# Variants of an Antibody Fv Against a Bacterial Sorting-Domain Protein

The target is the secretion system C-terminal sorting domain-containing protein from a Saprospirales bacterium.

Target sequence: MQNTPNPFNEFTVISFNLPKAMNATLTVYDVNGKTLKTISSTYDEGINNIRLNDSELGASGILYYQLQAGNFTANRKMVVFN

Starting antibody, heavy-chain and light-chain variable domains: VH: QVQLVQSGAEVKKPGSSVKVSCKASGGSISNLSISWVRQAPGQGLEWMGWIDFEYGIPNYAQKFQGRVIITADESSNTAYMELNSLKSEDTAVYYCAKMPDFNTVSYGGGPKIYLDIWGQGTMVTVSS VL: DIVLTQTPLSLPVSLGDQASISCRSSQSLQKIFGSINLHWYLQKPGQSPKLLIYKVSNRASGVPDRFSGSGSGTDFTLKISRVEAEDLGVYFCSQNQGFSPITFGAGTKLELK

This is the structural model for those sequences.
């Protein structure tokens, strides 16, 4: 799922739906491939949310995030403005 | 399948500017990125920069920062590369090329961040 | 910027020969989005480059299985098990630690002896 809001300047929320309780890892990259944030945890079946604050990322412009859970991979672009 | 068609060859004088167009057909490129790569006669490939069509945000190679302007017109599915203050060493074939859509959901694979479709190239000759 | 050094720059072959092309990066390539983004392109005479191998070892659609890629860290190799006439041209490795910057090797010209 796409983050909301996008673009954002204070925070955004990434929503995803899992078929069962499992580990999921969110990784955020800048355009140069630098890892800005990694969040890994066990999440419940159904809809889950991860909140990202712009202060945690230390970057602006186009950012990329990847969500991995088992064999499932989702990739999205987002924009941070300040 | 997306095809990239570039504007025709150009002959320019030193100090002038050139603007090359790259029009996508056979699909939309609004969620894609377009890179510009040049090749001097008998030489290798040199990446100049790219633009994200969705947000209209360019990124430039350091060598070309300040001389190149990359833009996109989403309504016409066209990207542009403008190179200013031309010199004889800017004589080259200029290619546009795209990456696959980054916004993906998949099982067992990661995103594809490589140049999968290239335009036919535009020869730009800079001579006095 | 990461520099890619290809060797050899010229590779004369006879048809049916095995060919091997090296690409060495100035620093170890890291996994970005779960993969090492080292790619190979073939530019046949008078044509635009075409994707041949992506993410070190994956053949692009329509690429024959006589092409194989391998490597890790700083050392990457493209192999052709039996060279055919349609394989002649210039091979470029490329890398991108993300979307940008993209860098290319200088190219290896595969040509008939």
């Amino acid at each position: 799922m796409q983050n909301t809001p996008n673009p954002f300047n204070e925070f955004t929320v990434i929503s995803f739906n899992l078929p069962k309780a499992m580990n999921a890892t969110l990784t955020v990259y800048d355009v140069n491939g630098k890892t800005l944030k990694t969040i890994s945890s066990t999440y419940d079946e159904g809809i889950n949310n991860i909140r990202l604050n712009d202060s945690e990322l230390g970057a602006s412009g186009i950012l990329y995030y990847q969500l991995q859970a088992g064999n499932f991979t989702a990739n999205r672009k987002m924009v941070v403005f300040n | 399948q997306v095809q990239l068609v570039q504007s025709g060859a150009e002959v320019k004088k030193p100090g002038s500017s050139v603007k090359v167009s790259c029009k996508a057909s056979g699909g939309s490129i609004s969620n894609l990125s377009i890179s510009w790569v040049r090749q001097a006669p008998g030489q290798g490939l040199e990446w100049m920069g790219w633009i994200d069509f969705e947000y209209g945000i360019p990124n430039y190679a350091q060598k070309f920062q300040g001389r190149v302007i990359i833009t996109a017109d989403e309504s016409s599915n066209t990207a542009y590369m403008e190179l200013n203050s031309l010199k004889s060493e800017d004589t080259a074939v200029y290619y546009c090329a795209k990456m696959p859509d980054f916004n993906t959901v998949s099982y067992g694979g990661g995103p594809k961040i490589y140049l999968d479709i290239w335009g036919q190239g535009t020869m730009v000759t800079v001579s006095s | 910027d990461i520099v890619l050094t290809q060797t050899p720059l010229s590779l004369p072959v006879s048809l049916g020969d095995q060919a091997s092309i090296s690409c060495r990066s100035s620093q170890s390539l890291q996994k970005i989005f779960g993969s090492i983004n080292l790619h190979w392109y073939l530019q046949k005479p008078g044509q635009s480059p075409k994707l041949l191998i992506y993410k070190v070892s994956n053949r692009a659609s329509g690429v024959p299985d006589r092409f194989s890629g391998s490597g890790s860290g700083t050392d990457f190799t493209l192999k052709i098990s039996r060279v055919e006439a349609e394989d002649l041209g210039v091979y470029f490795c490329s890398q991108n630690q993300g979307f940008s910057p993209i860098t290319f090797g200088a190219g290896t010209k595969l040509e008939l002896k």

All structures and binding outcomes here are computer predictions; none has been measured. Residues are numbered sequentially along each chain shown.

## Heavy-chain CDR-H2 and light-chain CDR-L1

The first variant changed heavy-chain glutamate 54 to leucine and light-chain phenylalanine 33 to tyrosine. Glu54, in CDR-H2, formed a salt bridge with target Lys77, while Phe33, in CDR-L1, lay against target Tyr29 and Tyr64. Computed binding went down relative to the starting design, which stayed the current lead. The model could not place the variant reliably, so its new contacts are unknown. Leucine has no charge to offer Lys77, a likely part of the loss, but the two mutations were not separated.

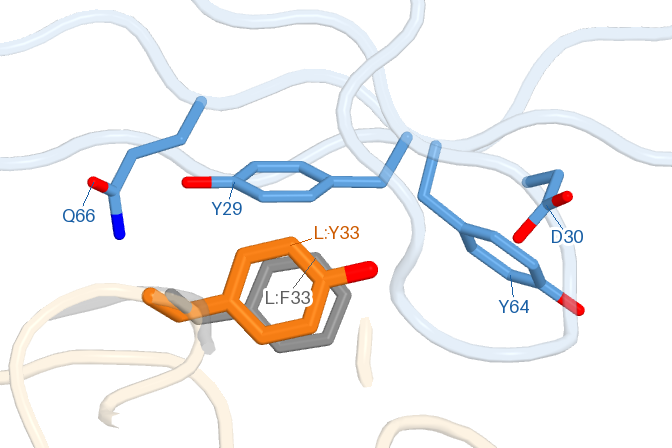
Light-chain phenylalanine 33 (gray) changed to tyrosine (orange), with target residues Tyr29, Asp30, Tyr64 and Gln66 in blue. In every panel, a dashed line is a polar contact in that particular model; some don't hold up in repeat predictions, and the text doesn't count them.

The next variant combined light-chain phenylalanine 33 to serine with light-chain glutamine 97 to serine. Phe33 made the aromatic contacts just described; Gln97, in CDR-L3, paired backbone to backbone with target Gly33. By the model, this variant was far less likely to bind, and the lead was kept. Again no dependable pose emerged. Serine is too small and polar to replace the phenylalanine's hydrophobic surface, which may explain part of the drop.

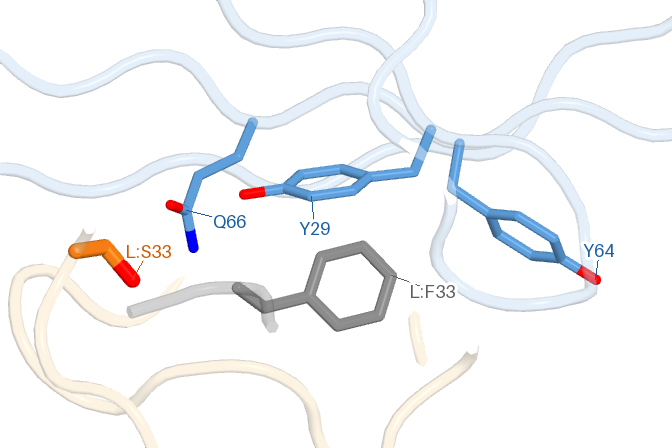
Light-chain phenylalanine 33 to serine, laid onto the earlier design's pose, near target Tyr29, Tyr64 and Gln66.

## Heavy-chain CDR-H3 and its CDR-H2 neighbor

Heavy-chain glycine 108 to tyrosine was tried alone. Gly108, in CDR-H3, shared a backbone-to-backbone hydrogen bond with target Asn71. The modelled interaction was about as strong as before, so the current lead did not change. Tyr108 kept that bond and added a hydrogen bond and side-chain packing, all on Asn71. The added contacts brought no predicted benefit, and the model does not show why.

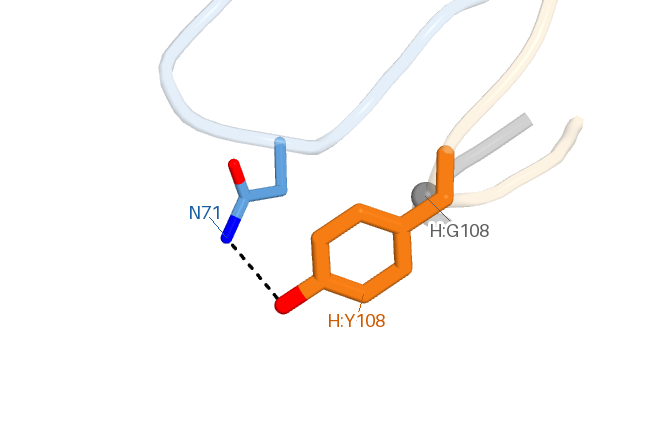
Heavy-chain glycine 108 to tyrosine, with target Asn71.

Another variant paired heavy-chain asparagine 59 to tyrosine, in CDR-H2, with heavy-chain valine 105 to glutamate, in CDR-H3. Asn59 had only grazed target Val31, and Val105 rested on target Phe72. The modelled interaction got stronger, and both mutations were carried into a new lead. Tyr59 now covered Val31 and its side chain hydrogen-bonded to the backbone of Ile62. Glu105 kept Phe72, reached Ala74 and Arg76, and formed a salt bridge with Arg76. Larger contact area and a matched charge probably helped, though their shares cannot be divided.

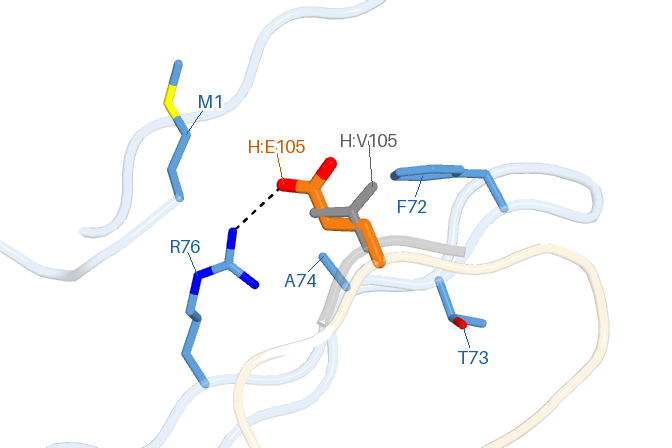
Heavy-chain valine 105 to glutamate, with target Met1, Phe72, Thr73, Ala74 and Arg76.

## Light-chain CDR-L3 and the tip of CDR-H3

Light-chain glutamine 97 to arginine was tested by itself; Gln97 still held its backbone pairing with target Gly33. Computed binding was essentially unchanged, and the lead stayed as it was. Arg97 only skimmed Asn32 and Gly33, and the backbone pairing was gone from the model. That single bond may therefore matter less than it appears.

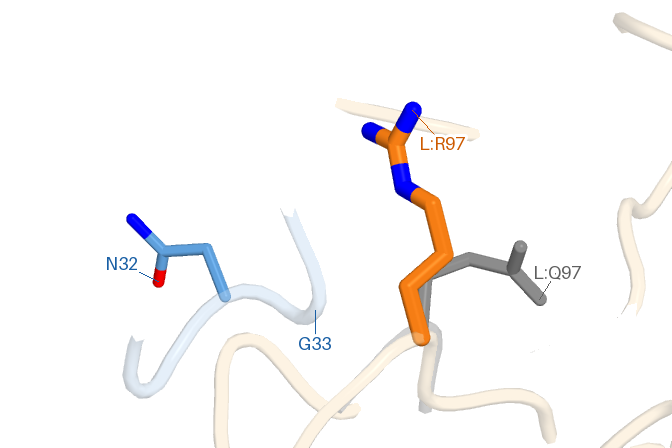
Light-chain glutamine 97 to arginine, with target Asn32 and Gly33.

Two heavy-chain mutations came next: tyrosine 59 to phenylalanine and proline 111 to arginine. Tyr59 packed on Val31 and hydrogen-bonded to the backbone of Ile62, while Pro111, in CDR-H3, packed on target Asn75. The variant was predicted to bind far more weakly than the current lead, which was retained. No trustworthy pose was produced. Phenylalanine lacks the hydroxyl needed for Tyr59's side-chain hydrogen bond, and arginine is a long, charged replacement for proline; either could have contributed.

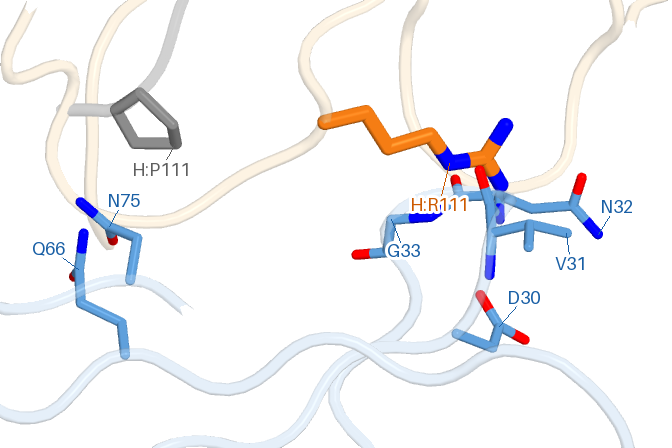
Heavy-chain proline 111 to arginine, laid onto the earlier design's pose, near target Asp30, Val31, Asn32, Gly33, Gln66 and Asn75.

Proline 111 was then changed to serine, together with light-chain glutamine 97 to serine. The old residues contributed packing on Asn75 and the backbone pairing with Gly33, respectively. A large fall in computed binding followed, leaving the lead in place. The model gave no reliable contacts for the variant. Serine offers less hydrophobic surface than proline, a possible factor, but the pair does not reveal which mutation did the harm.

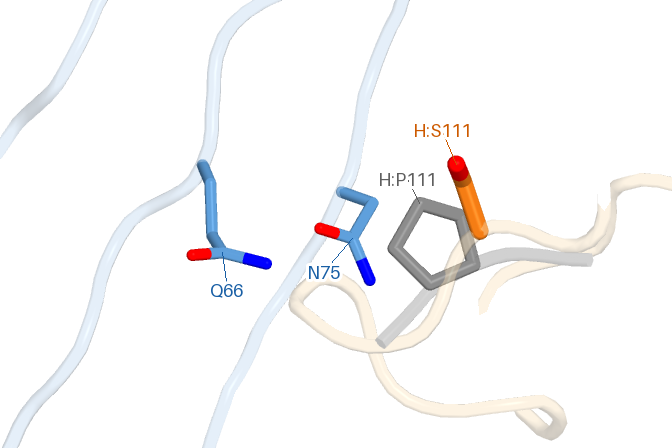
Heavy-chain proline 111 to serine, laid onto the earlier design's pose, near target Gln66 and Asn75.

## Heavy-chain CDR-H1, CDR-H2 and the charged contact in CDR-H3

This variant joined heavy-chain leucine 32 to alanine, in CDR-H1, with heavy-chain tyrosine 55 to histidine, in CDR-H2. Leu32 had no lasting target contact. Tyr55 hydrogen-bonded to Asn6 and packed on Ile62, Lys77 and Val79. By the model, the variant was about as likely to bind as the lead, which was kept. His55 retained only the Val79 contact, and a backbone hydrogen bond from heavy-chain Asn31 to Lys77 also vanished. The contacts do not explain why so much loss carried so little predicted cost.

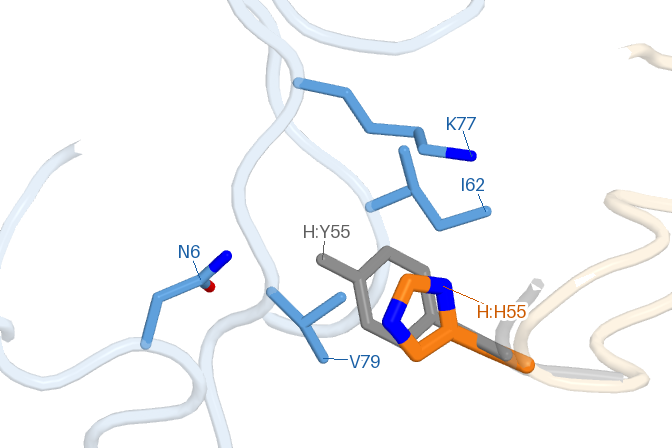
Heavy-chain tyrosine 55 to histidine, with target Asn6, Ile62, Lys77 and Val79.

Heavy-chain glutamate 105 to histidine was a single mutation at the residue that packed on Phe72, Ala74 and Arg76 and paired its charge with Arg76. The modelled interaction weakened, and Glu105 stayed in the lead. His105 still touched Phe72 and Ala74 but lost Arg76. Elsewhere, the Asn31 bond to Lys77 and heavy-chain Trp50's packing on Val31 disappeared. Losing the negative charge opposite Arg76 is the likeliest reason.

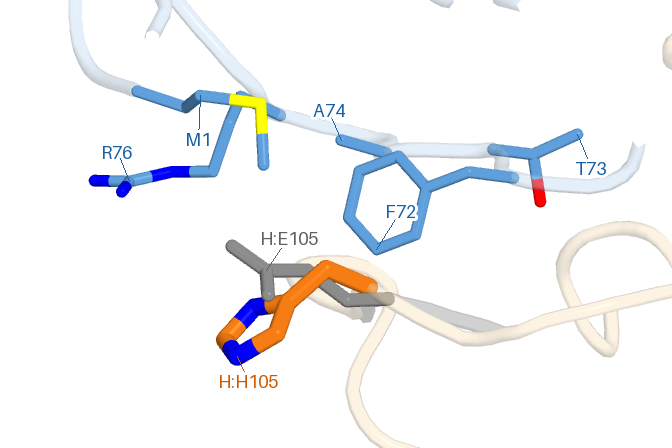
Heavy-chain glutamate 105 to histidine, with target Met1, Phe72, Thr73, Ala74 and Arg76.

Heavy-chain serine 106 to alanine was combined with proline 111 to serine. Ser106 paired backbone to backbone with target Thr73, and Pro111 again covered Asn75. Computed binding dropped sharply, and neither mutation was kept. The pose was too uncertain to read. Alanine still has the backbone needed for the Thr73 pairing, so the lost proline surface is a reasonable suspect, though not an isolated one.

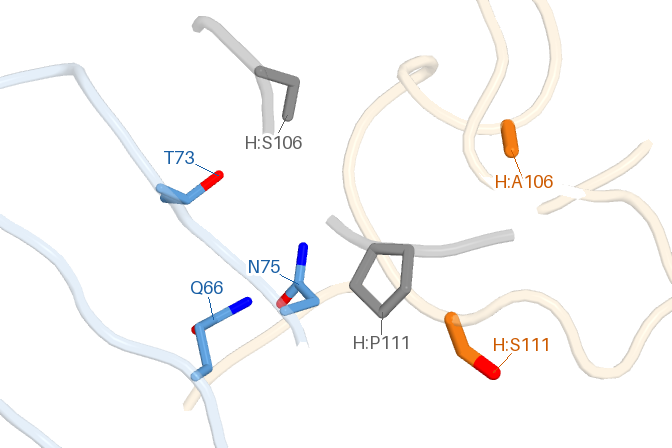
Heavy-chain serine 106 to alanine and proline 111 to serine, laid onto the earlier design's pose, near target Gln66, Thr73 and Asn75.

## The CDR-H2 floor and residues away from the target

Heavy-chain tryptophan 50 to phenylalanine altered a CDR-H2 residue resting on target Val31. The variant was more likely to bind, by the model, and became the current lead. Phe50 kept the Val31 contact, while heavy-chain Asp52 gained packing on Lys77 and light-chain Ser100 exchanged one hydrogen bond to Asn32 for another made by its backbone. Phenylalanine is smaller but still aromatic, which plausibly preserved the contact; the source of the gain is less clear.

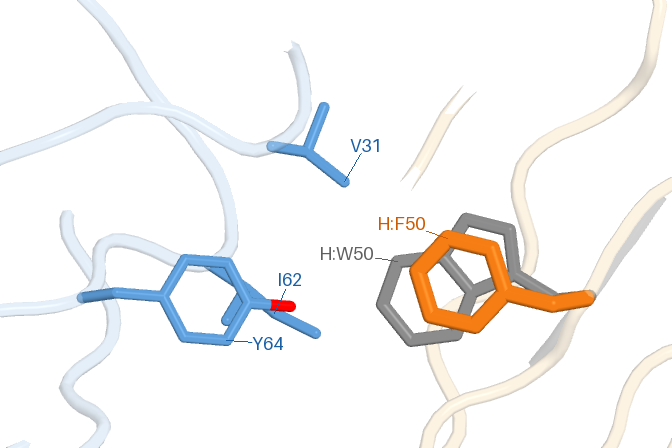
Heavy-chain tryptophan 50 to phenylalanine, with target Val31, Ile62 and Tyr64.

Heavy-chain phenylalanine 53 to valine, in CDR-H2, was joined by heavy-chain lysine 112 to phenylalanine, in CDR-H3. Neither original residue had a steady contact with the target. Computed binding rose, and both mutations entered the lead. The new side chains did not touch the target steadily either. Tyr55 gained a side-chain hydrogen bond to the backbone of Lys77, while the backbone bonds from Asn31 to Lys77 and Gly108 to Asn71 were lost. These mixed changes do not account for the improvement.

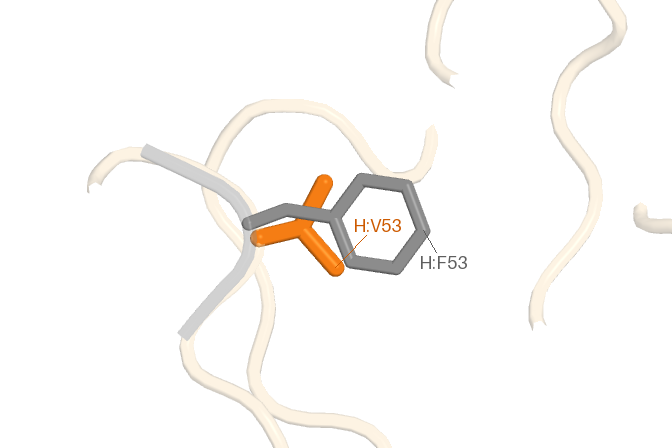
Heavy-chain phenylalanine 53 to valine, with no target residue close enough to be drawn.

## CDR-H3 center and light-chain loops

Heavy-chain asparagine 103 to tryptophan accompanied heavy-chain threonine 104 to tyrosine. Asn103 packed on Arg76; Thr104 made several hydrogen bonds to Asn75 and one from its backbone to Arg76. The modelled interaction became much weaker, and the lead remained. No dependable pose was available. Two bulky aromatics in place of small polar residues may not have fitted here.

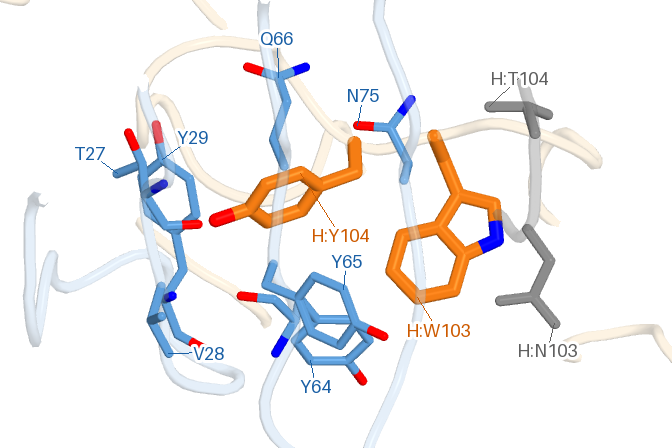
Heavy-chain asparagine 103 to tryptophan and threonine 104 to tyrosine, laid onto the earlier design's pose, near target residues including Tyr29, Tyr64, Gln66 and Asn75.

Light-chain glycine 98 to tyrosine was tested alone, at a CDR-L3 position that only brushed Val31, Asn32 and Gly33. Computed binding went down, so glycine was retained. Tyr98 packed on Tyr29, Asn32, Gly33 and Tyr64, and the Gly108 bond to Asn71 returned. However, backbone bonds from light-chain Phe33 to Tyr29 and Gln97 to Gly33 were lost. The larger side chain probably disturbed its neighbors.

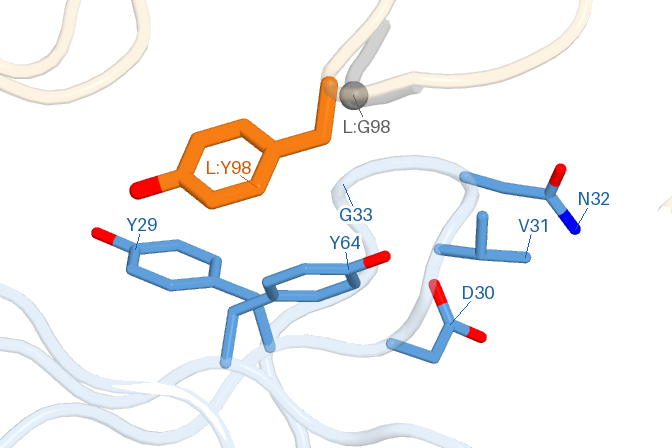
Light-chain glycine 98 to tyrosine, with target Tyr29, Asp30, Val31, Asn32, Gly33 and Tyr64.

Next, heavy-chain threonine 104 to tryptophan was paired with light-chain phenylalanine 33 to tyrosine. Thr104 held its hydrogen bonds to Asn75 and Arg76; Phe33 packed on Tyr29 and Tyr64 and made a backbone bond to Tyr29. The variant was far less likely to bind, by the model, and the lead stood. Its contacts could not be resolved. Tryptophan's bulk is a plausible problem at 104, but Phe33 had changed too.

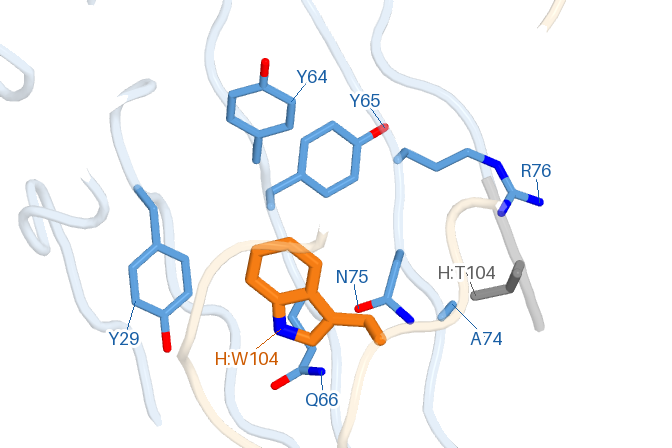
Heavy-chain threonine 104 to tryptophan, laid onto the earlier design's pose, near target residues including Tyr64, Gln66, Asn75 and Arg76.

Heavy-chain asparagine 103 to tyrosine came with heavy-chain glycine 110 to serine. Asn103 packed on Arg76, and Gly110 grazed Gln66, Thr73 and Asn75. Predicted binding fell, and the lead was unchanged. Tyr103 reached both Arg76 and Lys77, and Gly108 regained its bond to Asn71, but Ser110 had no steady contact. Tyr55's bond to the Lys77 backbone and Thr104's backbone bond to Arg76 were lost, which may have outweighed the gains.

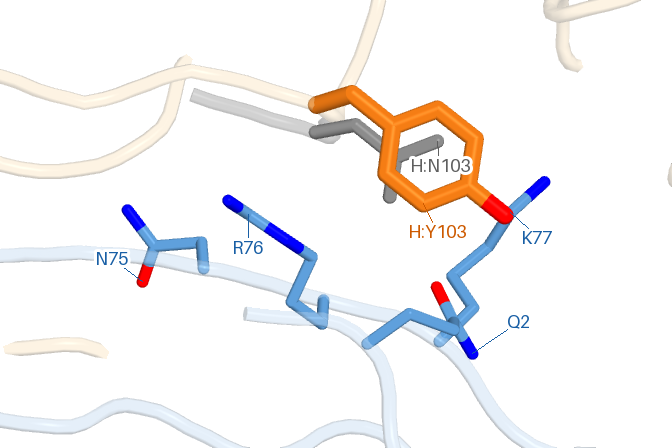
Heavy-chain asparagine 103 to tyrosine, with target Gln2, Asn75, Arg76 and Lys77.

Heavy-chain aspartate 52 to tryptophan, in CDR-H2, was combined with heavy-chain phenylalanine 102 to alanine, in CDR-H3. Asp52 packed on Ile62 and Lys77 and formed a salt bridge with Lys77; Phe102 covered Tyr64, Asn75, Arg76 and Lys77. Computed binding collapsed, and the lead was kept. The model offered no reliable pose. The variant gave up both a negative charge facing Lys77 and a broad aromatic surface, so either loss could be responsible.

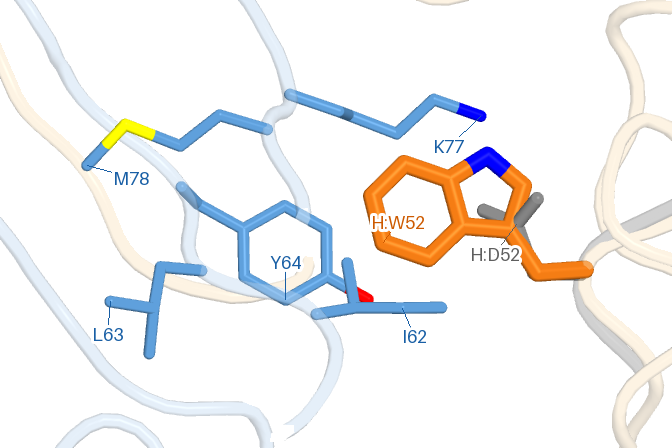
Heavy-chain aspartate 52 to tryptophan, laid onto the earlier design's pose, near target Ile62, Leu63, Tyr64, Lys77 and Met78.

Heavy-chain asparagine 103 to phenylalanine was introduced with light-chain isoleucine 32 to threonine. Asn103 packed on Arg76, and Ile32, in CDR-L1, packed on Tyr29 and Gly33. The modelled interaction was much weaker, and neither mutation was adopted. The antibody's pose shifted: Phe103 merely grazed Asn75 and Arg76, Thr32 held no steady contact, and Phe50 and Thr104 lost contacts with Val31 and Asn75. Threonine is less hydrophobic than isoleucine, which may have contributed.

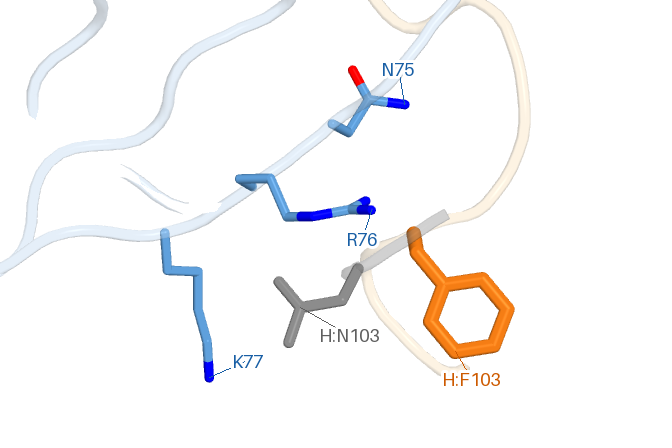
Heavy-chain asparagine 103 to phenylalanine, with target Asn75, Arg76 and Lys77.

The overall best design was therefore the lead carrying heavy-chain Phe50, Val53, Tyr59, Glu105 and Phe112. It was predicted to bind far better than the starting antibody, with moderate confidence in its modelled interface.

Best design, heavy-chain and light-chain variable domains: VH: QVQLVQSGAEVKKPGSSVKVSCKASGGSISNLSISWVRQAPGQGLEWMGFIDVEYGIPYYAQKFQGRVIITADESSNTAYMELNSLKSEDTAVYYCAKMPDFNTESYGGGPFIYLDIWGQGTMVTVSS VL: DIVLTQTPLSLPVSLGDQASISCRSSQSLQKIFGSINLHWYLQKPGQSPKLLIYKVSNRASGVPDRFSGSGSGTDFTLKISRVEAEDLGVYFCSQNQGFSPITFGAGTKLELK

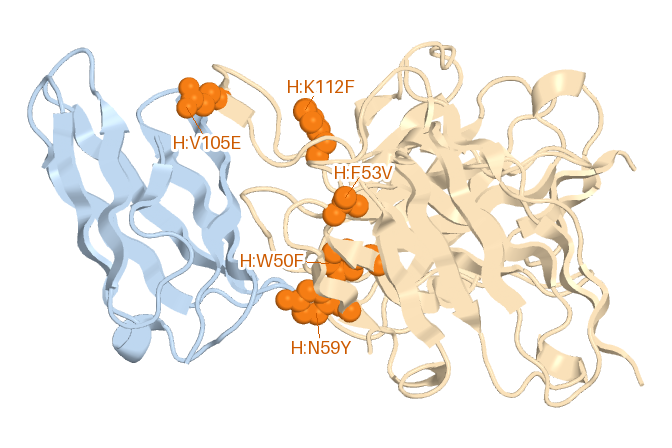
The whole final complex, with the target in pale blue, the binder in pale orange and the side chains that differ from the start as orange spheres.

## What this target wants from a binder

The predictions favor negative charge opposite the target's basic residues: heavy-chain Asp52 and Glu54 facing Lys77, and Glu105 facing Arg76. Only Glu105 was tested alone, against histidine, so its support is the clearest.

They also favor aromatic surface at heavy-chain Phe50, Tyr59 and Phe102 and light-chain Phe33, with a hydrophobic residue at light-chain 32. Tyrosine at 59 adds a side-chain hydrogen bond. Apart from Phe50, these preferences rest on paired mutations. Tyr55 makes many contacts, yet its change to histidine, alongside a second mutation, cost little.

In CDR-H3, the safer choices are asparagine at 103, threonine at 104 and proline at 111. Every replacement tried there accompanied a computed loss, but always with another mutation present. Large aromatics at 103 and 104 are best avoided, as is tyrosine at light-chain 98, which did worse on its own. Light-chain 97 tolerated arginine, while serine appeared only in variants that fared badly.

Finally, more contacts did not guarantee stronger predicted binding, and the paired changes at 53 and 112 helped without touching the target steadily. Testing those mutations singly would show which one matters.